The target was an HNH homing endonuclease from Onchocercidae.

Target sequence, possibly a single domain of the protein: MTKELQCLLDQYPVFEYNERQKLRCTLTGHEIPSRFDQLDHYVKTSKFVRAWRMHQIMKEYGEYFDDIGPHEFGCKFTRKVIAKDPDDLLRHINGKRFKKGLEKEGDENGNYSSYVAETNRVARRMTGSSTDMKI

Starting nanobody, with residues numbered sequentially along the chain: QVQLQESGGGLVQAGGSLRLSCAASGTIFRGNLVGWYRQAPGKEREFVAAIRGRRTIKYADSVKGRFTISRDNAKNTVYLQMNSLKPEDTAVYYCAVRVVNLALKVLEDYWGQGTQVTVSS

All structures and binding effects described here were computed, and none was measured in an experiment.

The first design combined Arg55Tyr and Lys58Tyr in the binder's CDR2. Arg55 had rested against target Tyr64, Phe77 and Leu102 and hydrogen-bonded to the backbone of Gly101 and Lys104, while Lys58 had no lasting contact. In the predictions, the pair tended to leave binding alone, and it was not kept. The pose shifted, Tyr55 met target Tyr112, and Tyr58 stayed free. Binder Arg54 and Thr56 lost contacts with target Glu103 and Glu63, respectively, so the new packing may only have offset the losses.

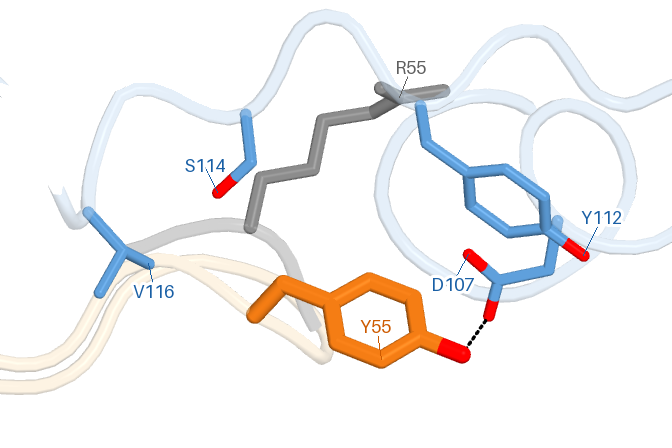
Arg55Tyr near target Tyr112, with the old binder overlaid on the new pose, the old side chain gray, the new one orange and target residues blue. Throughout, dashed lines are the polar contacts of just the one model drawn; the text counts only contacts that most of the models share.

The next design paired Leu33Phe in CDR1 with Leu107Val in CDR3. Leu33 had grazed target Glu60, and Leu107 had lain against target Tyr61 and Leu90. When the binder took on both, its predicted engagement was severely impaired, and they were dropped. No reliable pose emerged. Valine may have been too short for the hydrophobic patch, or phenylalanine too bulky, but the effects could not be separated.

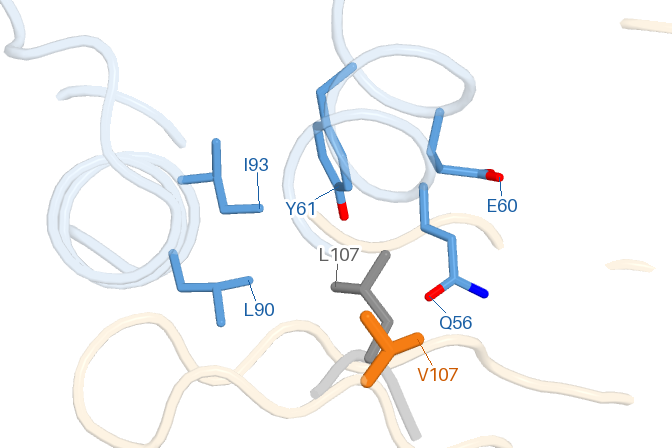
Leu107Val overlaid on the earlier pose, near target Tyr61, Leu90 and Ile93.

Lys105Leu replaced a CDR3 lysine that touched target Arg53 and formed a salt bridge with Asp87. With this change, the modelled complex seemed just as tightly bound, and the starting sequence remained the best design so far. Leu105 kept a backbone hydrogen bond to target Arg53 and touched Asp87, Arg121 and Ala123. Elsewhere, the binder gained contacts with target Met133 and Lys134 and lost others with Glu103 and Leu90. The gains plausibly made up for the missing salt bridge.

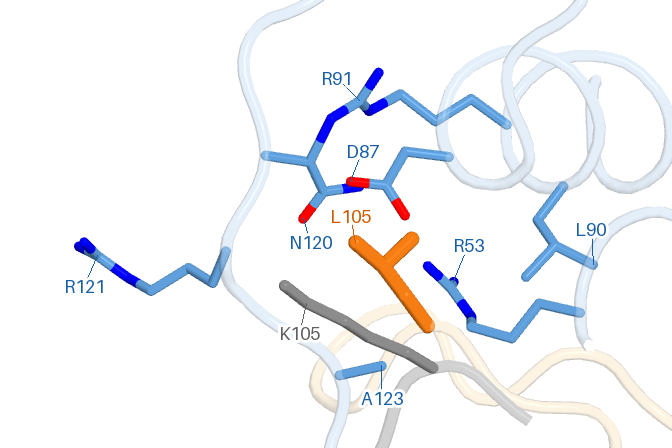
Lys105Leu near target Arg53, Asp87 and Arg121, with the old binder overlaid on the new pose.

Arg55Gly removed the CDR2 side chain that lay across target Tyr64, Phe77 and Leu102. The change was predicted to worsen binding greatly and was set aside. The binder could no longer be placed with confidence. Since tyrosine had been tolerated, albeit with a second change and a shifted pose, the position probably needed a large side chain more than a positive charge.

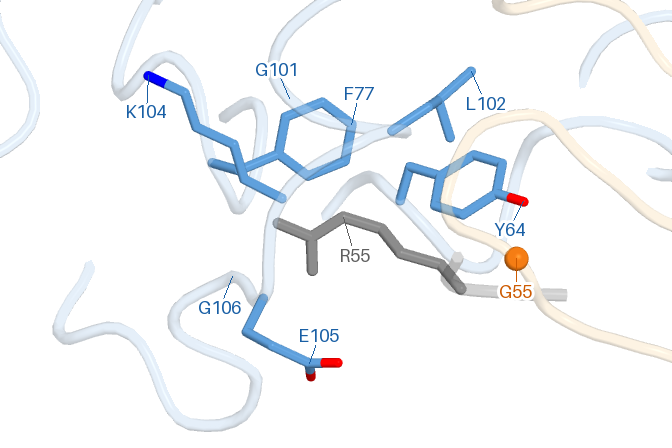
Arg55Gly overlaid on the earlier pose, near target Tyr64, Phe77 and Leu102.

Asn32Gln lengthened a CDR1 residue that only brushed target Lys99. Once the binder carried it, computed engagement fell sharply, so asparagine stayed. There was no dependable pose, and so faint a contact did not explain the loss. Asparagine may have helped to shape the loop.

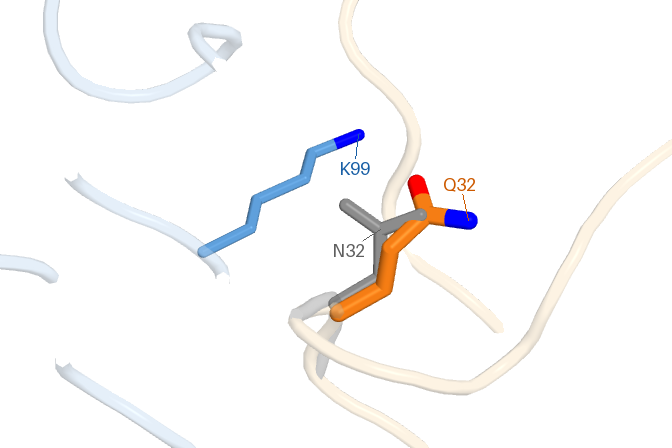
Asn32Gln overlaid on the earlier pose, beside target Lys99.

Arg52Met altered a CDR2 residue that touched target Tyr61, Tyr64 and Leu102, formed a salt bridge with Glu60, and hydrogen-bonded to Tyr64 and the Glu60 backbone. With methionine, the predicted complex seemed more tightly bound, and this became the best design so far. Met52 gave up the polar bonds but still touched both tyrosines and the leucine, while binder Leu107 gained contact with target Ile57. A flexible, nonpolar side chain probably suited this largely hydrophobic patch because it avoided the cost of burying a charge.

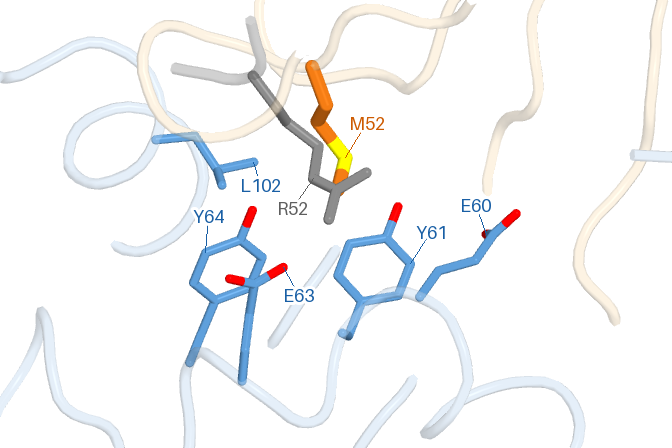
Arg52Met among target Glu60, Tyr61, Tyr64 and Leu102.

On the Met52 background came Leu33Ile in CDR1 and Lys105His in CDR3. Here Leu33 touched target Glu60 and Ile135, while Lys105 paired with target Asp87 close to the like-charged Arg124. Together the changes were predicted to make binding much worse, and neither was kept. No convincing pose was found. Histidine, shorter and mostly neutral, may have served Asp87 poorly, but leucine had been tolerated without a charge, so the branching of Ile33 was also a plausible cause.

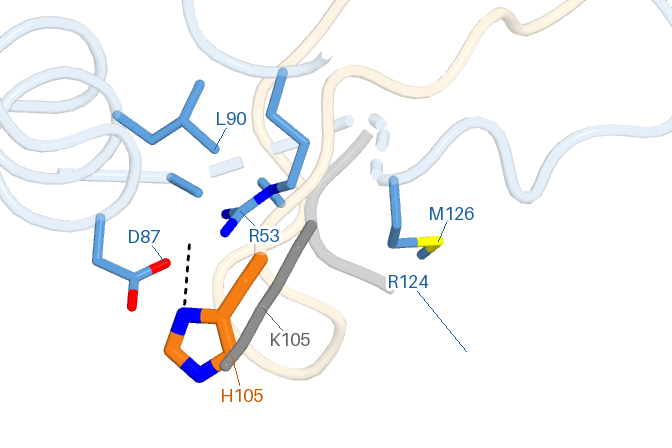
Lys105His near target Arg53, Asp87 and Arg124.

Val100Phe enlarged a CDR3 residue seated against target Leu90, Ile93 and Asn94. When the binder took on the ring, its modelled engagement was badly impaired, and valine was retained. The placement of the binder became uncertain, perhaps because this face of the target helix left no room for an aromatic side chain.

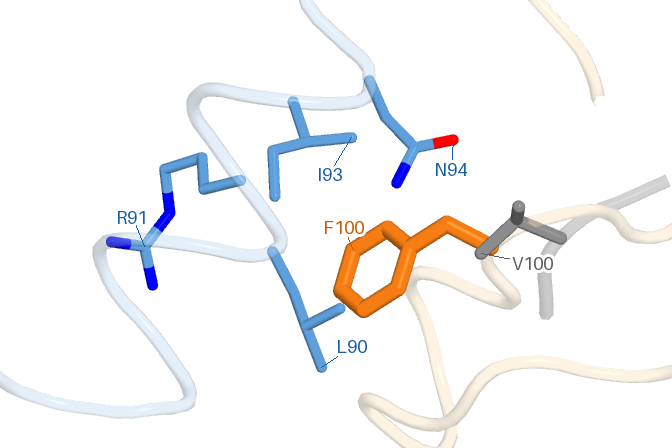
Val100Phe beside target Leu90, Ile93 and Asn94.

Leu102Asn and Asp109Tyr came together in CDR3. The binder's Leu102 had leaned on target Leu90 and Arg91, whereas Asp109 had no regular partner. With both changes, the computed complex seemed far more loosely bound, and they were discarded. No pose could be trusted. A polar amide was a likely poor substitute for leucine's hydrophobic packing, although an effect of Tyr109 could not be excluded.

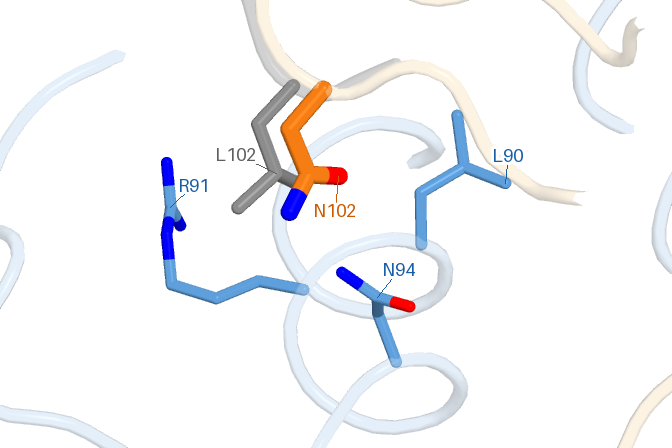
Binder Leu102Asn near target Leu90, Arg91 and Asn94.

Val100Ile added a single carbon to the CDR3 valine that met target Leu90, Ile93 and Asn94. This was predicted to worsen binding greatly, and it was not adopted. The model offered no reliable arrangement of the two chains. Taken with phenylalanine, the result suggested a snug site where even slightly more bulk was too much.

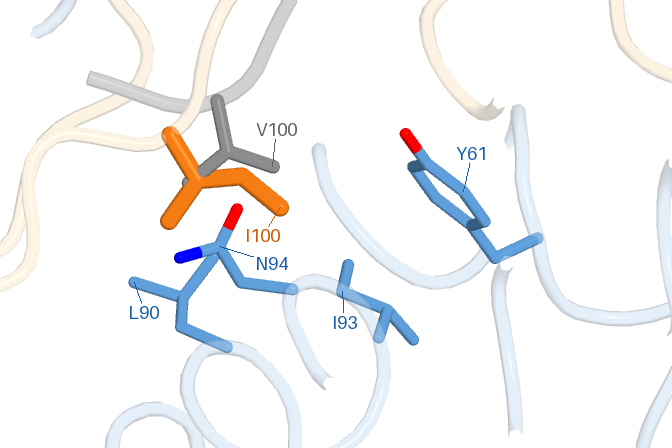
Val100Ile among target Tyr61, Leu90, Ile93 and Asn94.

Another design joined Arg54Asn in CDR2 to Asp109Trp in CDR3. Arg54 had shared a backbone hydrogen bond with target Leu102, touched Glu103 and formed a salt bridge with Glu105; binder Asp109 had no persistent contact. When the binder took on the pair, its predicted engagement was impaired, and both were dropped. Asn54 kept the backbone bond and the packing, and added a hydrogen bond to the backbone of target Glu103, but lacked the salt bridge. Trp109 found no partner, and binder Leu33 left target Glu60. Losing a positive charge beside two glutamates may have mattered, though neither change was tested alone.

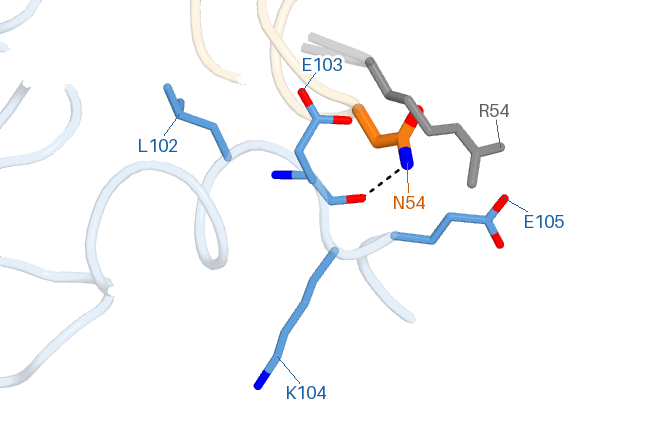
Arg54Asn beside target Leu102, Glu103 and Glu105.

Arg55Ser was combined with Val100Ile, altering the CDR2 contact with target Tyr64, Phe77 and Leu102 and the CDR3 contact with target Leu90, Ile93 and Asn94. With these changes, the modelled complex seemed much more loosely bound, and the Met52 design stood. The pose was unresolved. Val100Ile had produced a large loss on its own, so little could be concluded about serine.

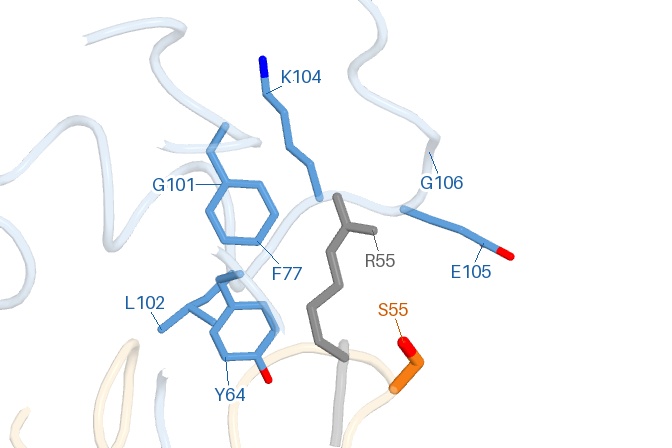
Arg55Ser overlaid on the earlier pose, near target Tyr64, Phe77 and Leu102.

Lys105Arg exchanged the CDR3 lysine that bonded through its backbone to target Arg53, paired with Asp87 and lay against Arg124. The change tended to improve predicted binding and joined Met52 in the best design so far. Arg105 preserved the backbone bond and the salt bridge, and now rested against target Arg53 instead of Arg124. It still had a positive neighbour, so simple relief of repulsion was a doubtful explanation. Its broad guanidinium group may have packed better while still reaching Asp87, a pairing that leucine could not make and histidine was unlikely to.

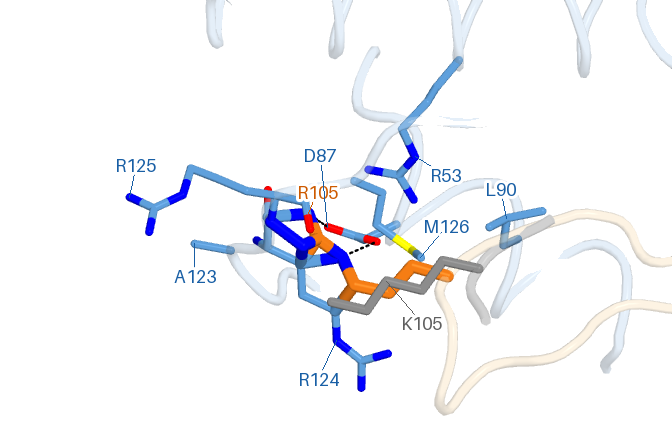
Lys105Arg near target Arg53, Asp87 and Arg124.

Leu107Ile moved the branch point of a CDR3 side chain nestled among target Ile57, Tyr61 and Leu90. Once the binder carried it, computed engagement was greatly impaired, so leucine stayed. No well-defined pose remained. The two residues were alike in size and hydrophobicity, which pointed to shape. Branching next to the backbone may have fitted poorly here, consistent with the earlier design containing Val107.

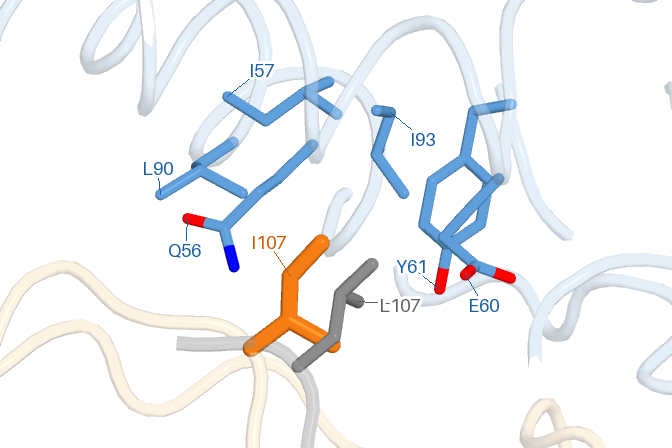
Leu107Ile among target Ile57, Tyr61 and Leu90.

Arg30Tyr in CDR1 was paired with Asp109Thr in CDR3. Arg30 had touched target Glu103, and Asp109 still had no stable contact. With both, the predicted complex seemed more tightly bound, and the pair was carried forward. Tyr30 spread across target Lys99, Glu103 and Glu105 and hydrogen-bonded to Glu105, which binder Arg54 relinquished. Binder Asn73 gained a hydrogen bond to target Glu103, and binder Arg55 met target Lys104 despite their like charges. Thr109 remained unengaged. The contacts made tyrosine's ring and hydroxyl a plausible source of the gain, but no design isolated that change.

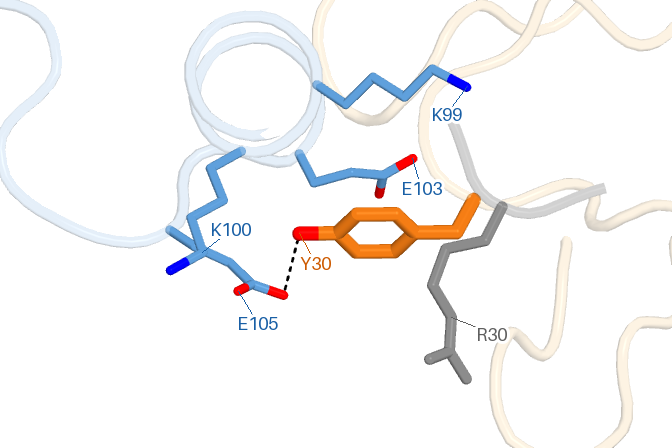
Arg30Tyr beside target Lys99, Glu103 and Glu105.

Arg54Lys shortened the CDR2 residue that now touched target Glu103 and Lys104 and shared a backbone hydrogen bond with target Leu102. It was predicted to leave binding about the same, and arginine was retained. Lys54 reproduced all these contacts, suggesting that either long, positive side chain could serve.

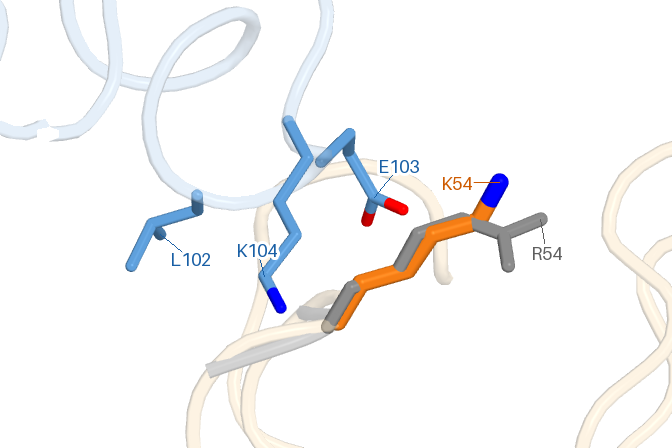
Arg54Lys beside target Leu102, Glu103 and Lys104.

The best design overall carried Arg30Tyr, Arg52Met, Lys105Arg and Asp109Thr. It was predicted to bind far better than the starting nanobody, and its interface was modelled with confidence.

Final sequence: QVQLQESGGGLVQAGGSLRLSCAASGTIFYGNLVGWYRQAPGKEREFVAAIMGRRTIKYADSVKGRFTISRDNAKNTVYLQMNSLKPEDTAVYYCAVRVVNLALRVLETYWGQGTQVTVSS

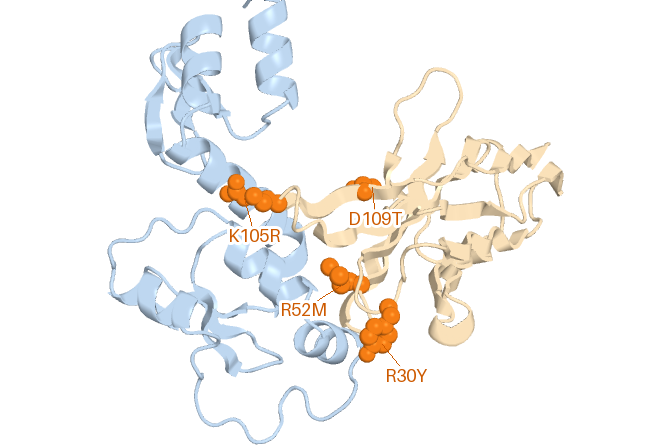
The whole final complex, with the target pale blue, the binder pale orange and the side chains that differ from the start as orange spheres.

The predictions favored a binder with closely fitted hydrophobic contacts in two places. In CDR3, that meant a small valine at 100 against target Leu90, Ile93 and Asn94, a leucine at 107 against target Ile57, Tyr61 and Leu90, and probably a leucine at 102 beside target Leu90 and Arg91. In CDR2, it meant an uncharged, flexible methionine at 52 and a large side chain at 55, together covering target Tyr61, Tyr64, Phe77 and Leu102.

Around these patches, the predictions favored arginine at binder position 105 facing target Asp87, arginine or lysine at 54, and tyrosine at 30, tested only alongside Thr109. Binder Thr56 also bonded to target Glu63 and Tyr64, binder Arg71 and Asn73 to target Glu103, and binder Arg98 to target Glu60, though none of these was varied. The changes to avoid, on this computed evidence, were extra bulk at 100, branching near the backbone at 107, removal of the side chain at 55 and lengthening of Asn32. Even conservative substitutions at 32, 100 and 107 brought large predicted losses.